User: What surface of the target does this minibinder cover? The target is an M60 family metallopeptidase from an unclassified Streptomyces, possibly just one domain.

Target sequence: MHQQFAYRPAGLTEVSVNIYSLAAQRIFGQTSNLLTVNTTTGLNWFQTALPKLGTPGLSFATSFGAYEKLVSLRQLELAFGTGIWPRLHRLIREENPQSDWQTQDALRWSNFATYTSRISGYDLTDFYVDKWAYPIDADGKAALAALNLPTPPVDPSTLTD

Starting binder sequence: MSDKEILEELRKLFVSDDKEKQIKAAKVLIEYFGDKIDEVVELFLEVAEEKFKQGEKYMAEFFSMFAYEYEENPGNKEEILKNFLAALEKR

Here is the predicted structure of the unmutated complex.
Amino acid sequence: MHQQFAYRPAGLTEVSVNIYSLAAQRIFGQTSNLLTVNTTTGLNWFQTALPKLGTPGLSFATSFGAYEKLVSLRQLELAFGTGIWPRLHRLIREENPQSDWQTQDALRWSNFATYTSRISGYDLTDFYVDKWAYPIDADGKAALAALNLPTPPVDPSTLTD
Amino acid sequence: MSDKEILEELRKLFVSDDKEKQIKAAKVLIEYFGDKIDEVVELFLEVAEEKFKQGEKYMAEFFSMFAYEYEENPGNKEEILKNFLAALEKR
């Protein structure tokens, strides 16, 4: 049985299934679904999501639709390359962080953030917490801080296709 | 020459922009390292990261996606490497 992003937070389930379709679009020269313009607003999904980032009261779970949430993962790919995903899978498999998806989802969020920060070599706290309002709890924020990593030289939350 | 040294030479060939060198490296990889899943995945990821630093976005993604498929489907390793070689040849 194949699991896409085993141990992923529940709120990223629909996002992870789209990573491969977006990659296929790029490999075959097709226009990204993230660049599709909503005819009602005249905006693509980057243009829809980015003005919301860092605003008061923002919640990743409730302030963004699925394609907007997918923008956050695409920004990580733009900053660090798509190799971040197989590196994440290897790291999760090797360290085997035990977390129950029904009762320990906060730990899954924290692990996603700390593992991707370790892989990138940068402290992604601002990206996850301050810009996108990922539900990283106090323990997760402390774990990110303990990594002692530099801030990224380019703010990934500014990146677009 | 140790396995580590051979894999480093393969990495250099894959990082090059030379199709014939990449195809040669793929054939060596398949013949001598095709059953060494962790080594193959790490090699592809190192190449993908180097291509990304060079601004070679298509090839960076190419290597990272084959690394992902190989890690996710270890029972299909021969098929995945055969498809990798075929995809390099079609470039």

Expert: Its third and fourth helices cover a mostly helical patch, including the target's Tyr20 to Ile27 and Ala79 to Arg93, where arginines lie among nonpolar side chains. Every structure and outcome here comes from computer prediction, with nothing measured in a lab.

User: How does binding shift, if at all, with Glu61Lys in the binder?

Expert: It is predicted to shift downward. Glu61 forms a salt bridge with the target's Arg26, which lysine would probably repel, though the variant has no reliable pose to confirm this.

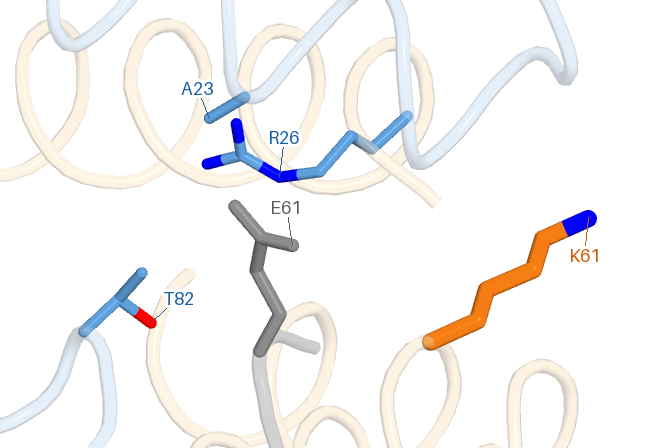
Glu61Lys overlaid on the earlier pose, with the old side chain gray, the new one orange, and target Ala23, Arg26 and Thr82 blue. Only one of the repeated predictions is pictured each time, with dashes for its possible hydrogen bonds; some don't hold up in repeat predictions, and the text doesn't count them.

User: Does a design with Leu45Phe, Phe52Tyr, Tyr58Trp and Glu71Asp retain less affinity than the parent sequence, the best so far?

Expert: Yes, it is predicted to retain less. All four original residues touch the target, with Glu71 pairing with its Arg93. The new placement is uncertain, and no single substitution can be blamed.

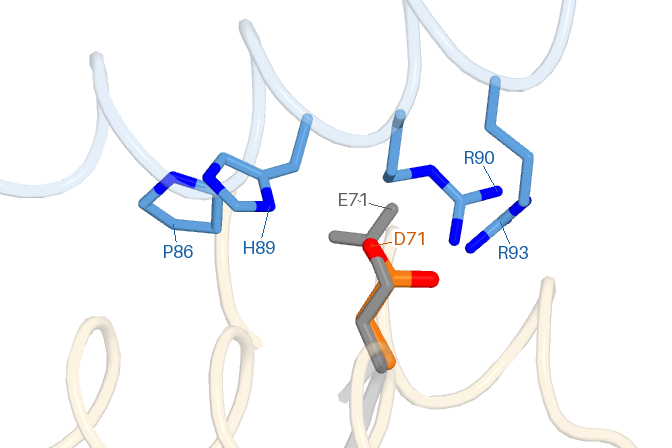
Glu71Asp overlaid on the earlier pose, near target Pro86, His89, Arg90 and Arg93.

User: Indicate whether Tyr68Met raises, lowers or preserves binding.

Expert: It raises predicted binding and enters the parent sequence. Tyrosine rests against the target's Tyr20, Pro86 and His89; methionine keeps the first two and reaches Trp85. A flexible chain may fit this nonpolar spot better than a rigid ring.

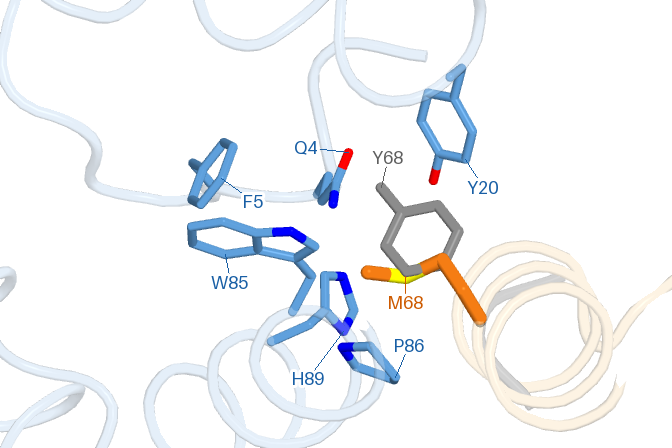
Tyr68Met near target Tyr20, Trp85, Pro86 and His89.

User: Which way does binding move with Glu49Arg and Glu72Ala?

Expert: Sharply downward in the prediction. Glu49 pairs with the target's Arg87, while Glu72 hydrogen-bonds to its Tyr20. Placing arginine opposite arginine is a plausible cause, but the substitutions come together and yield no dependable pose.

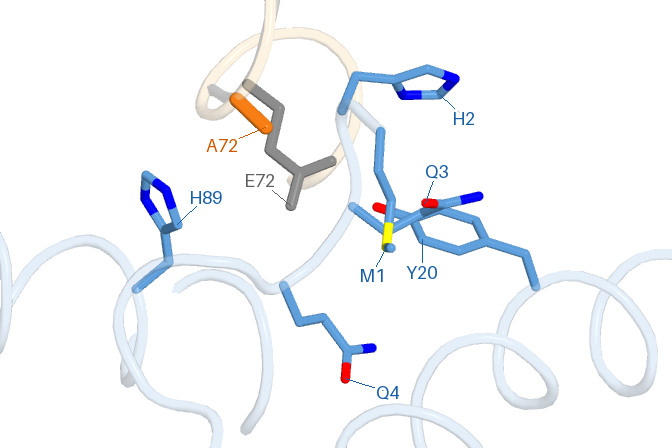
Glu72Ala near target Gln4, Tyr20 and His89.

User: Does Glu72Val leave less affinity than the parent sequence has?

Expert: No, it is predicted to hold more, and it is kept. Valine gives up the hydrogen bond to the target's Tyr20 but packs against Gln3, Gln4 and His89, suggesting that compact nonpolar contact is worth more here.

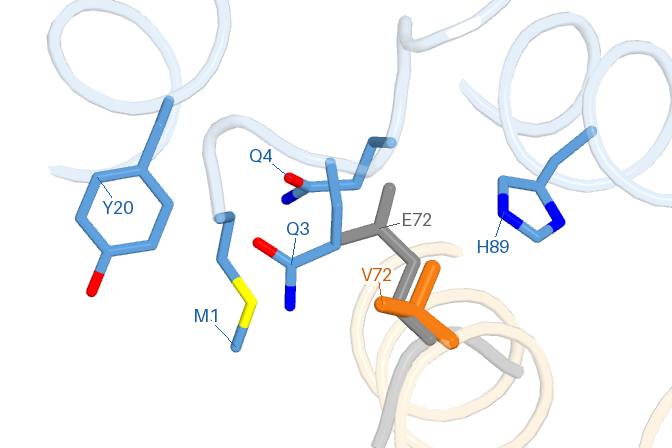
Glu72Val near target Gln3, Gln4, Tyr20 and His89.

User: Does Asp38His raise, lower or preserve binding?

Expert: It lowers modelled binding. Histidine adds packing and hydrogen bonding with the target's Arg90 but loses aspartate's salt bridge to Arg93. Negative charge appears more useful beside these arginines.

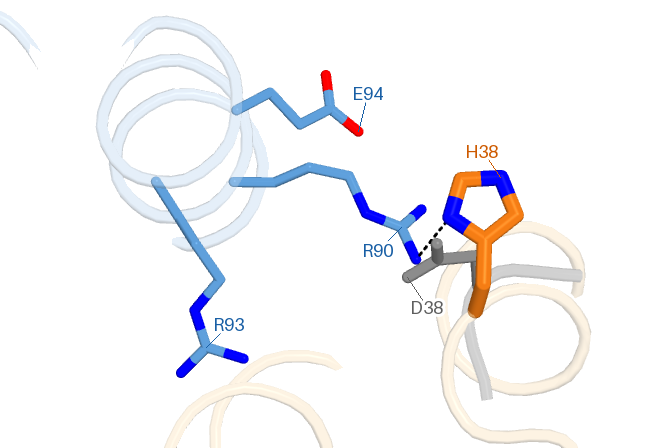
Asp38His near target Arg90, Arg93 and Glu94.

User: How does binding shift with Phe52Tyr alone?

Expert: It is predicted to fall steeply. Phenylalanine lies against the target's Ala79, Phe80 and Gly81, whereas tyrosine only grazes Leu78, Ala79 and Gly81. The added hydroxyl may keep the ring from seating.

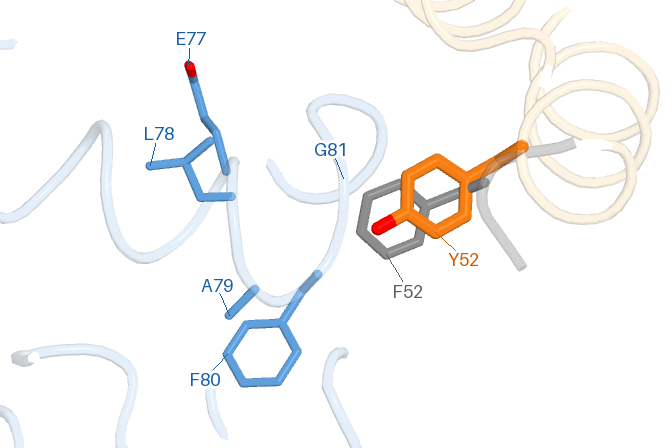
Phe52Tyr near target Leu78, Ala79, Phe80 and Gly81.

User: Does the Phe52Ile design retain less affinity?

Expert: Yes, far less by prediction, and it has no trustworthy pose. Isoleucine is nonpolar too, but its short, branched shape probably cannot replace a flat ring against the target's Ala79 to Gly81.

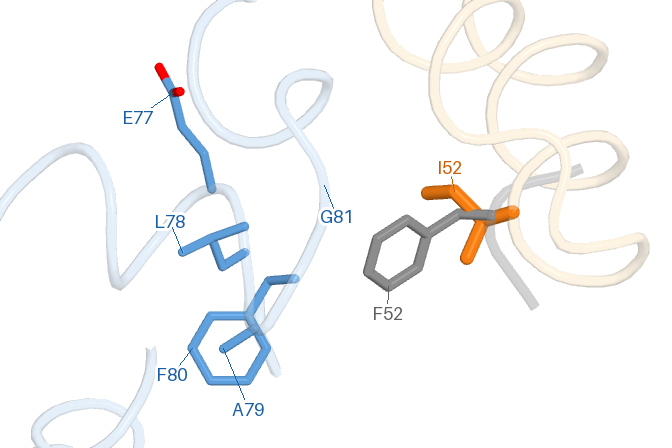
Phe52Ile near target Ala79, Phe80 and Gly81.

User: Tell me whether Phe52Gln raises, lowers or preserves binding.

Expert: It greatly lowers computed binding. The polar glutamine makes no lasting contact where phenylalanine packs. Together, these replacements suggest that the site needs both phenylalanine's shape and its nonpolar character.

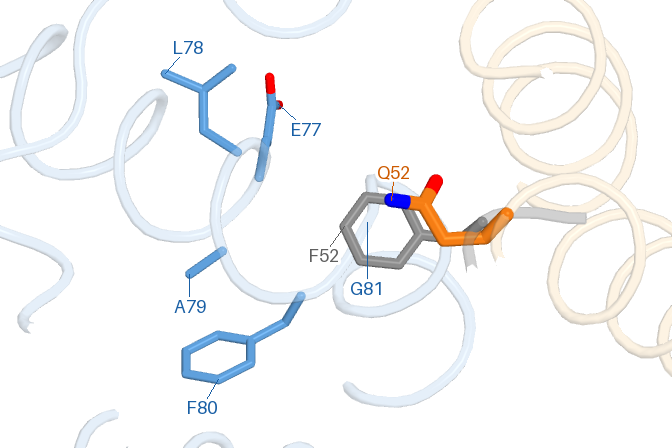
Phe52Gln near target Ala79, Phe80 and Gly81.

User: Is there any shift with Glu61Met?

Expert: Yes, a predicted shift downward. Methionine packs against the target's Ala23, Arg26 and Ile27 but cannot form the salt bridge to Arg26. As with lysine, losing the negative charge is the likely cost.

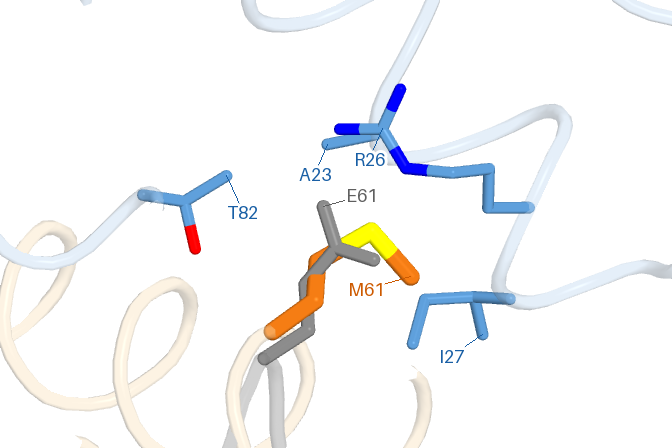
Glu61Met near target Ala23, Arg26, Ile27 and Thr82.

User: Is affinity lower with Leu45Val, Phe52Met, Glu61His and Glu71Tyr?

Expert: Yes, it is expected to be much lower. The design alters two packing residues and removes the acids that pair with the target's Arg26, Arg90 and Arg93. No convincing pose emerges, and the individual costs cannot be separated.

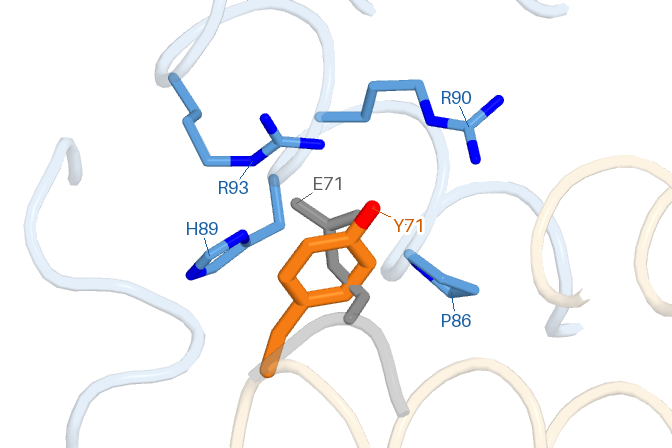
Glu71Tyr overlaid on the earlier pose, near target His89, Arg90 and Arg93.

User: Indicate whether Tyr58Gln raises, lowers or preserves binding.

Expert: It roughly preserves predicted binding, and the parent sequence stays. Tyrosine only brushes the target's Ile27, and glutamine only brushes Arg26, so little seems at stake.

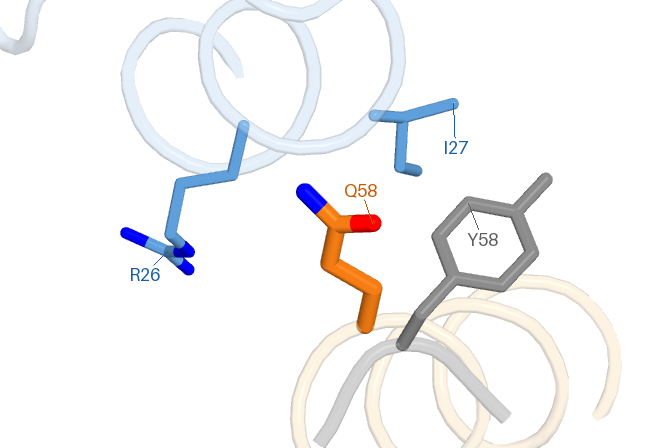
Tyr58Gln near target Arg26 and Ile27.

User: How does binding shift with Glu46Trp, Ser64Thr, Met68Phe and Asn73Leu?

Expert: Far downward, according to the prediction. Binder positions 46 and 73 hardly engage the target before or after. Threonine loses serine's hydrogen bonds to the target's Thr82 and Gly83, and phenylalanine touches Phe5, Tyr20, Pro86 and His89 but misses Trp85. Extra bulk may hurt, though no substitution is isolated.

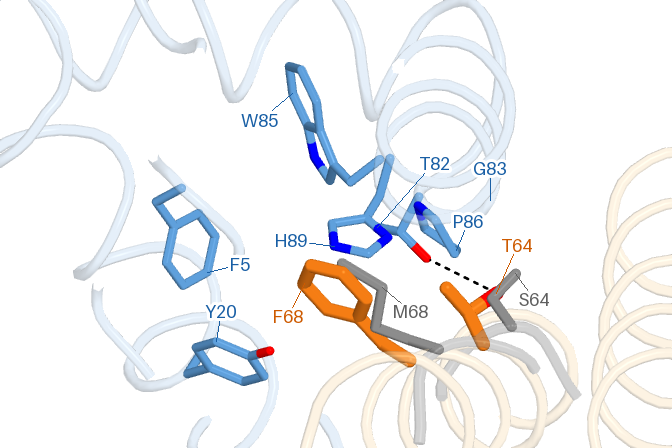
Met68Phe and Ser64Thr near target Tyr20, Thr82, Gly83, Trp85 and Pro86.

User: Does the design with Ser64Ala and Met65Phe retain less affinity?

Expert: No, it is predicted to hold more, and both are carried forward. Alanine still packs on the target's Thr82 without serine's hydrogen bonds, so those appear dispensable. Phenylalanine, like methionine, rests on Ile27. The binder's Asp38 also gains a salt bridge to Arg90, and its Tyr58 a hydrogen bond to Ile27's backbone. The credit belongs to the pair.

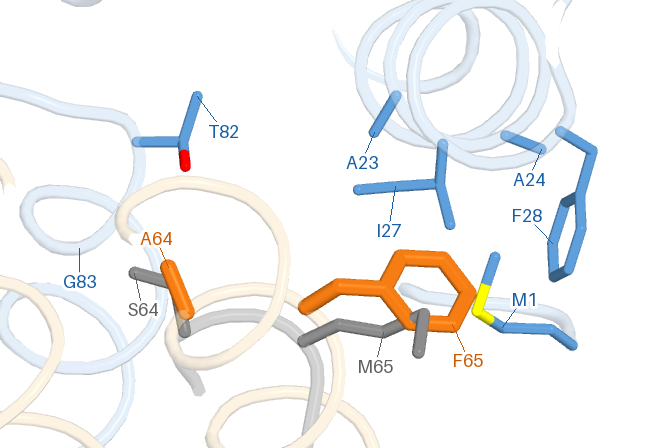
Ser64Ala and Met65Phe near target Ala23, Ile27, Thr82 and Gly83.

User: Does Glu42Asp raise, lower or preserve binding?

Expert: It about preserves modelled binding and is not adopted. The shorter acid keeps the salt bridge to the target's Arg90 and loses the one to Arg87. New packing of the binder's Ala67 on the target's Pro86 may compensate.

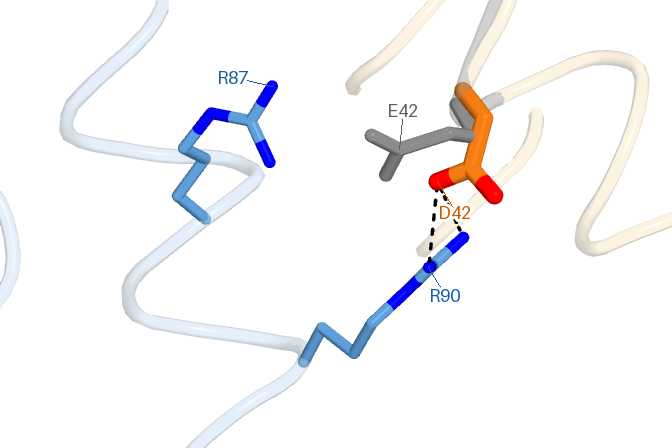
Glu42Asp near target Arg87 and Arg90.

User: Does binding shift with Glu61Asp and Phe84Met?

Expert: It shows no clear predicted shift, so the parent sequence stands. Aspartate keeps the salt bridge to the target's Arg26, trading packing on Ile27 and Thr82 for a hydrogen bond to Thr82. Neither residue at binder position 84 makes steady contact.

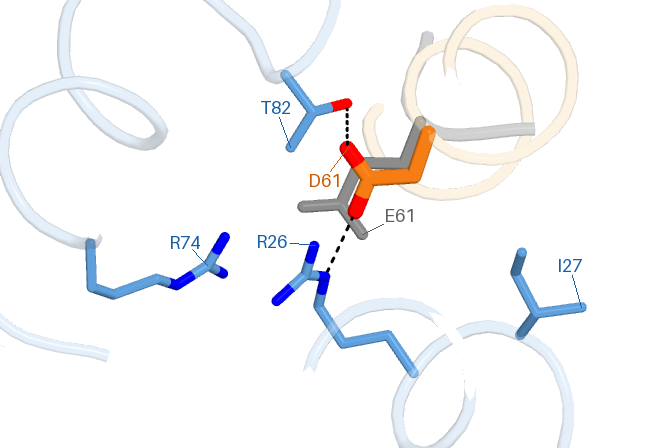
Glu61Asp near target Arg26, Ile27 and Thr82.

User: Does a design with Glu42Asp, Glu49Asp, Glu56Lys and Glu61Asp retain less affinity?

Expert: No, it is predicted to hold more, and all four are kept. The aspartates at 42, 49 and 61 pair with the target's Arg90, Arg87 and Arg26 respectively, while loop position 56 stays out of steady contact. The binder's Ala67 meets the target's Pro86, and its Glu71 gains a hydrogen bond to Arg90's backbone. Since the designs with Glu42Asp or Glu61Asp are otherwise about neutral, the contacts do not reveal which substitution matters.

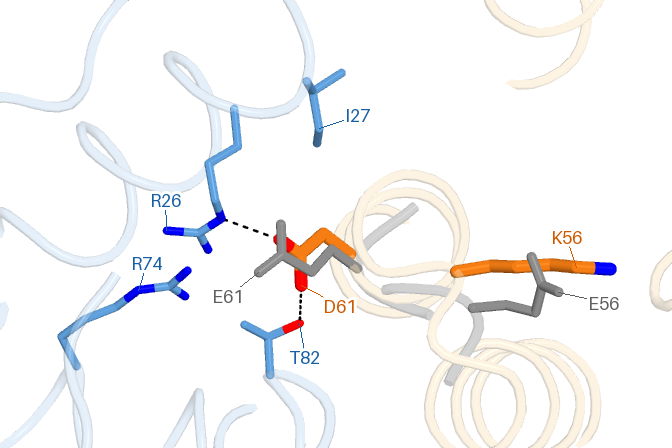
Glu61Asp and Glu56Lys, with target Arg26, Ile27, Arg74 and Thr82.

User: Which design is best overall?

Expert: That one, with a confidently modelled interface and far better predicted binding than the start.

Final binder sequence: MSDKEILEELRKLFVSDDKEKQIKAAKVLIEYFGDKIDEVVDLFLEVADEKFKQGKKYMADFFAFFAMEYEVNPGNKEEILKNFLAALEKR

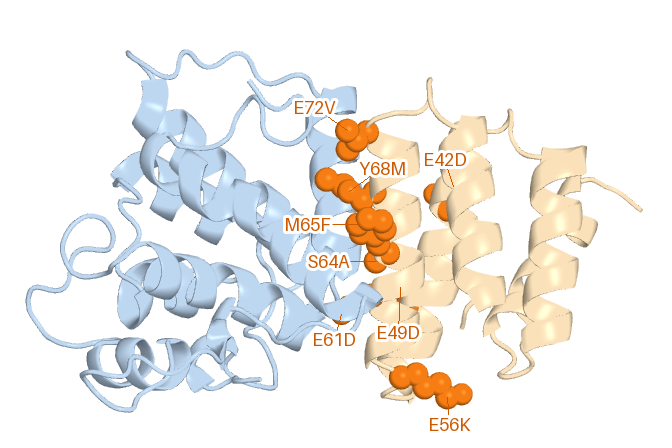
The final complex, with the target pale blue, the binder pale orange, and side chains that differ from the start as orange spheres.

User: What does this target want from a binder?

Expert: The predictions favor nonpolar packing flanked by acids. Binder position 52 wants phenylalanine against the target's Ala79 to Gly81. Methionine suits 68, beside Tyr20, Trp85 and Pro86, and valine suits 72, beside Gln4 and His89. Alanine at 64 and phenylalanine at 65 are favored as a pair, and Leu45 covers the target's Gly83, Pro86 and Arg87.

Acids at binder positions 38, 42, 49, 61 and 71 face the target's Arg26, Arg87, Arg90 and Arg93, with the most direct support at 38 and 61. The predictions argue against trading those charges for packing, putting positive residues opposite the arginines, or replacing Phe52, even with tyrosine.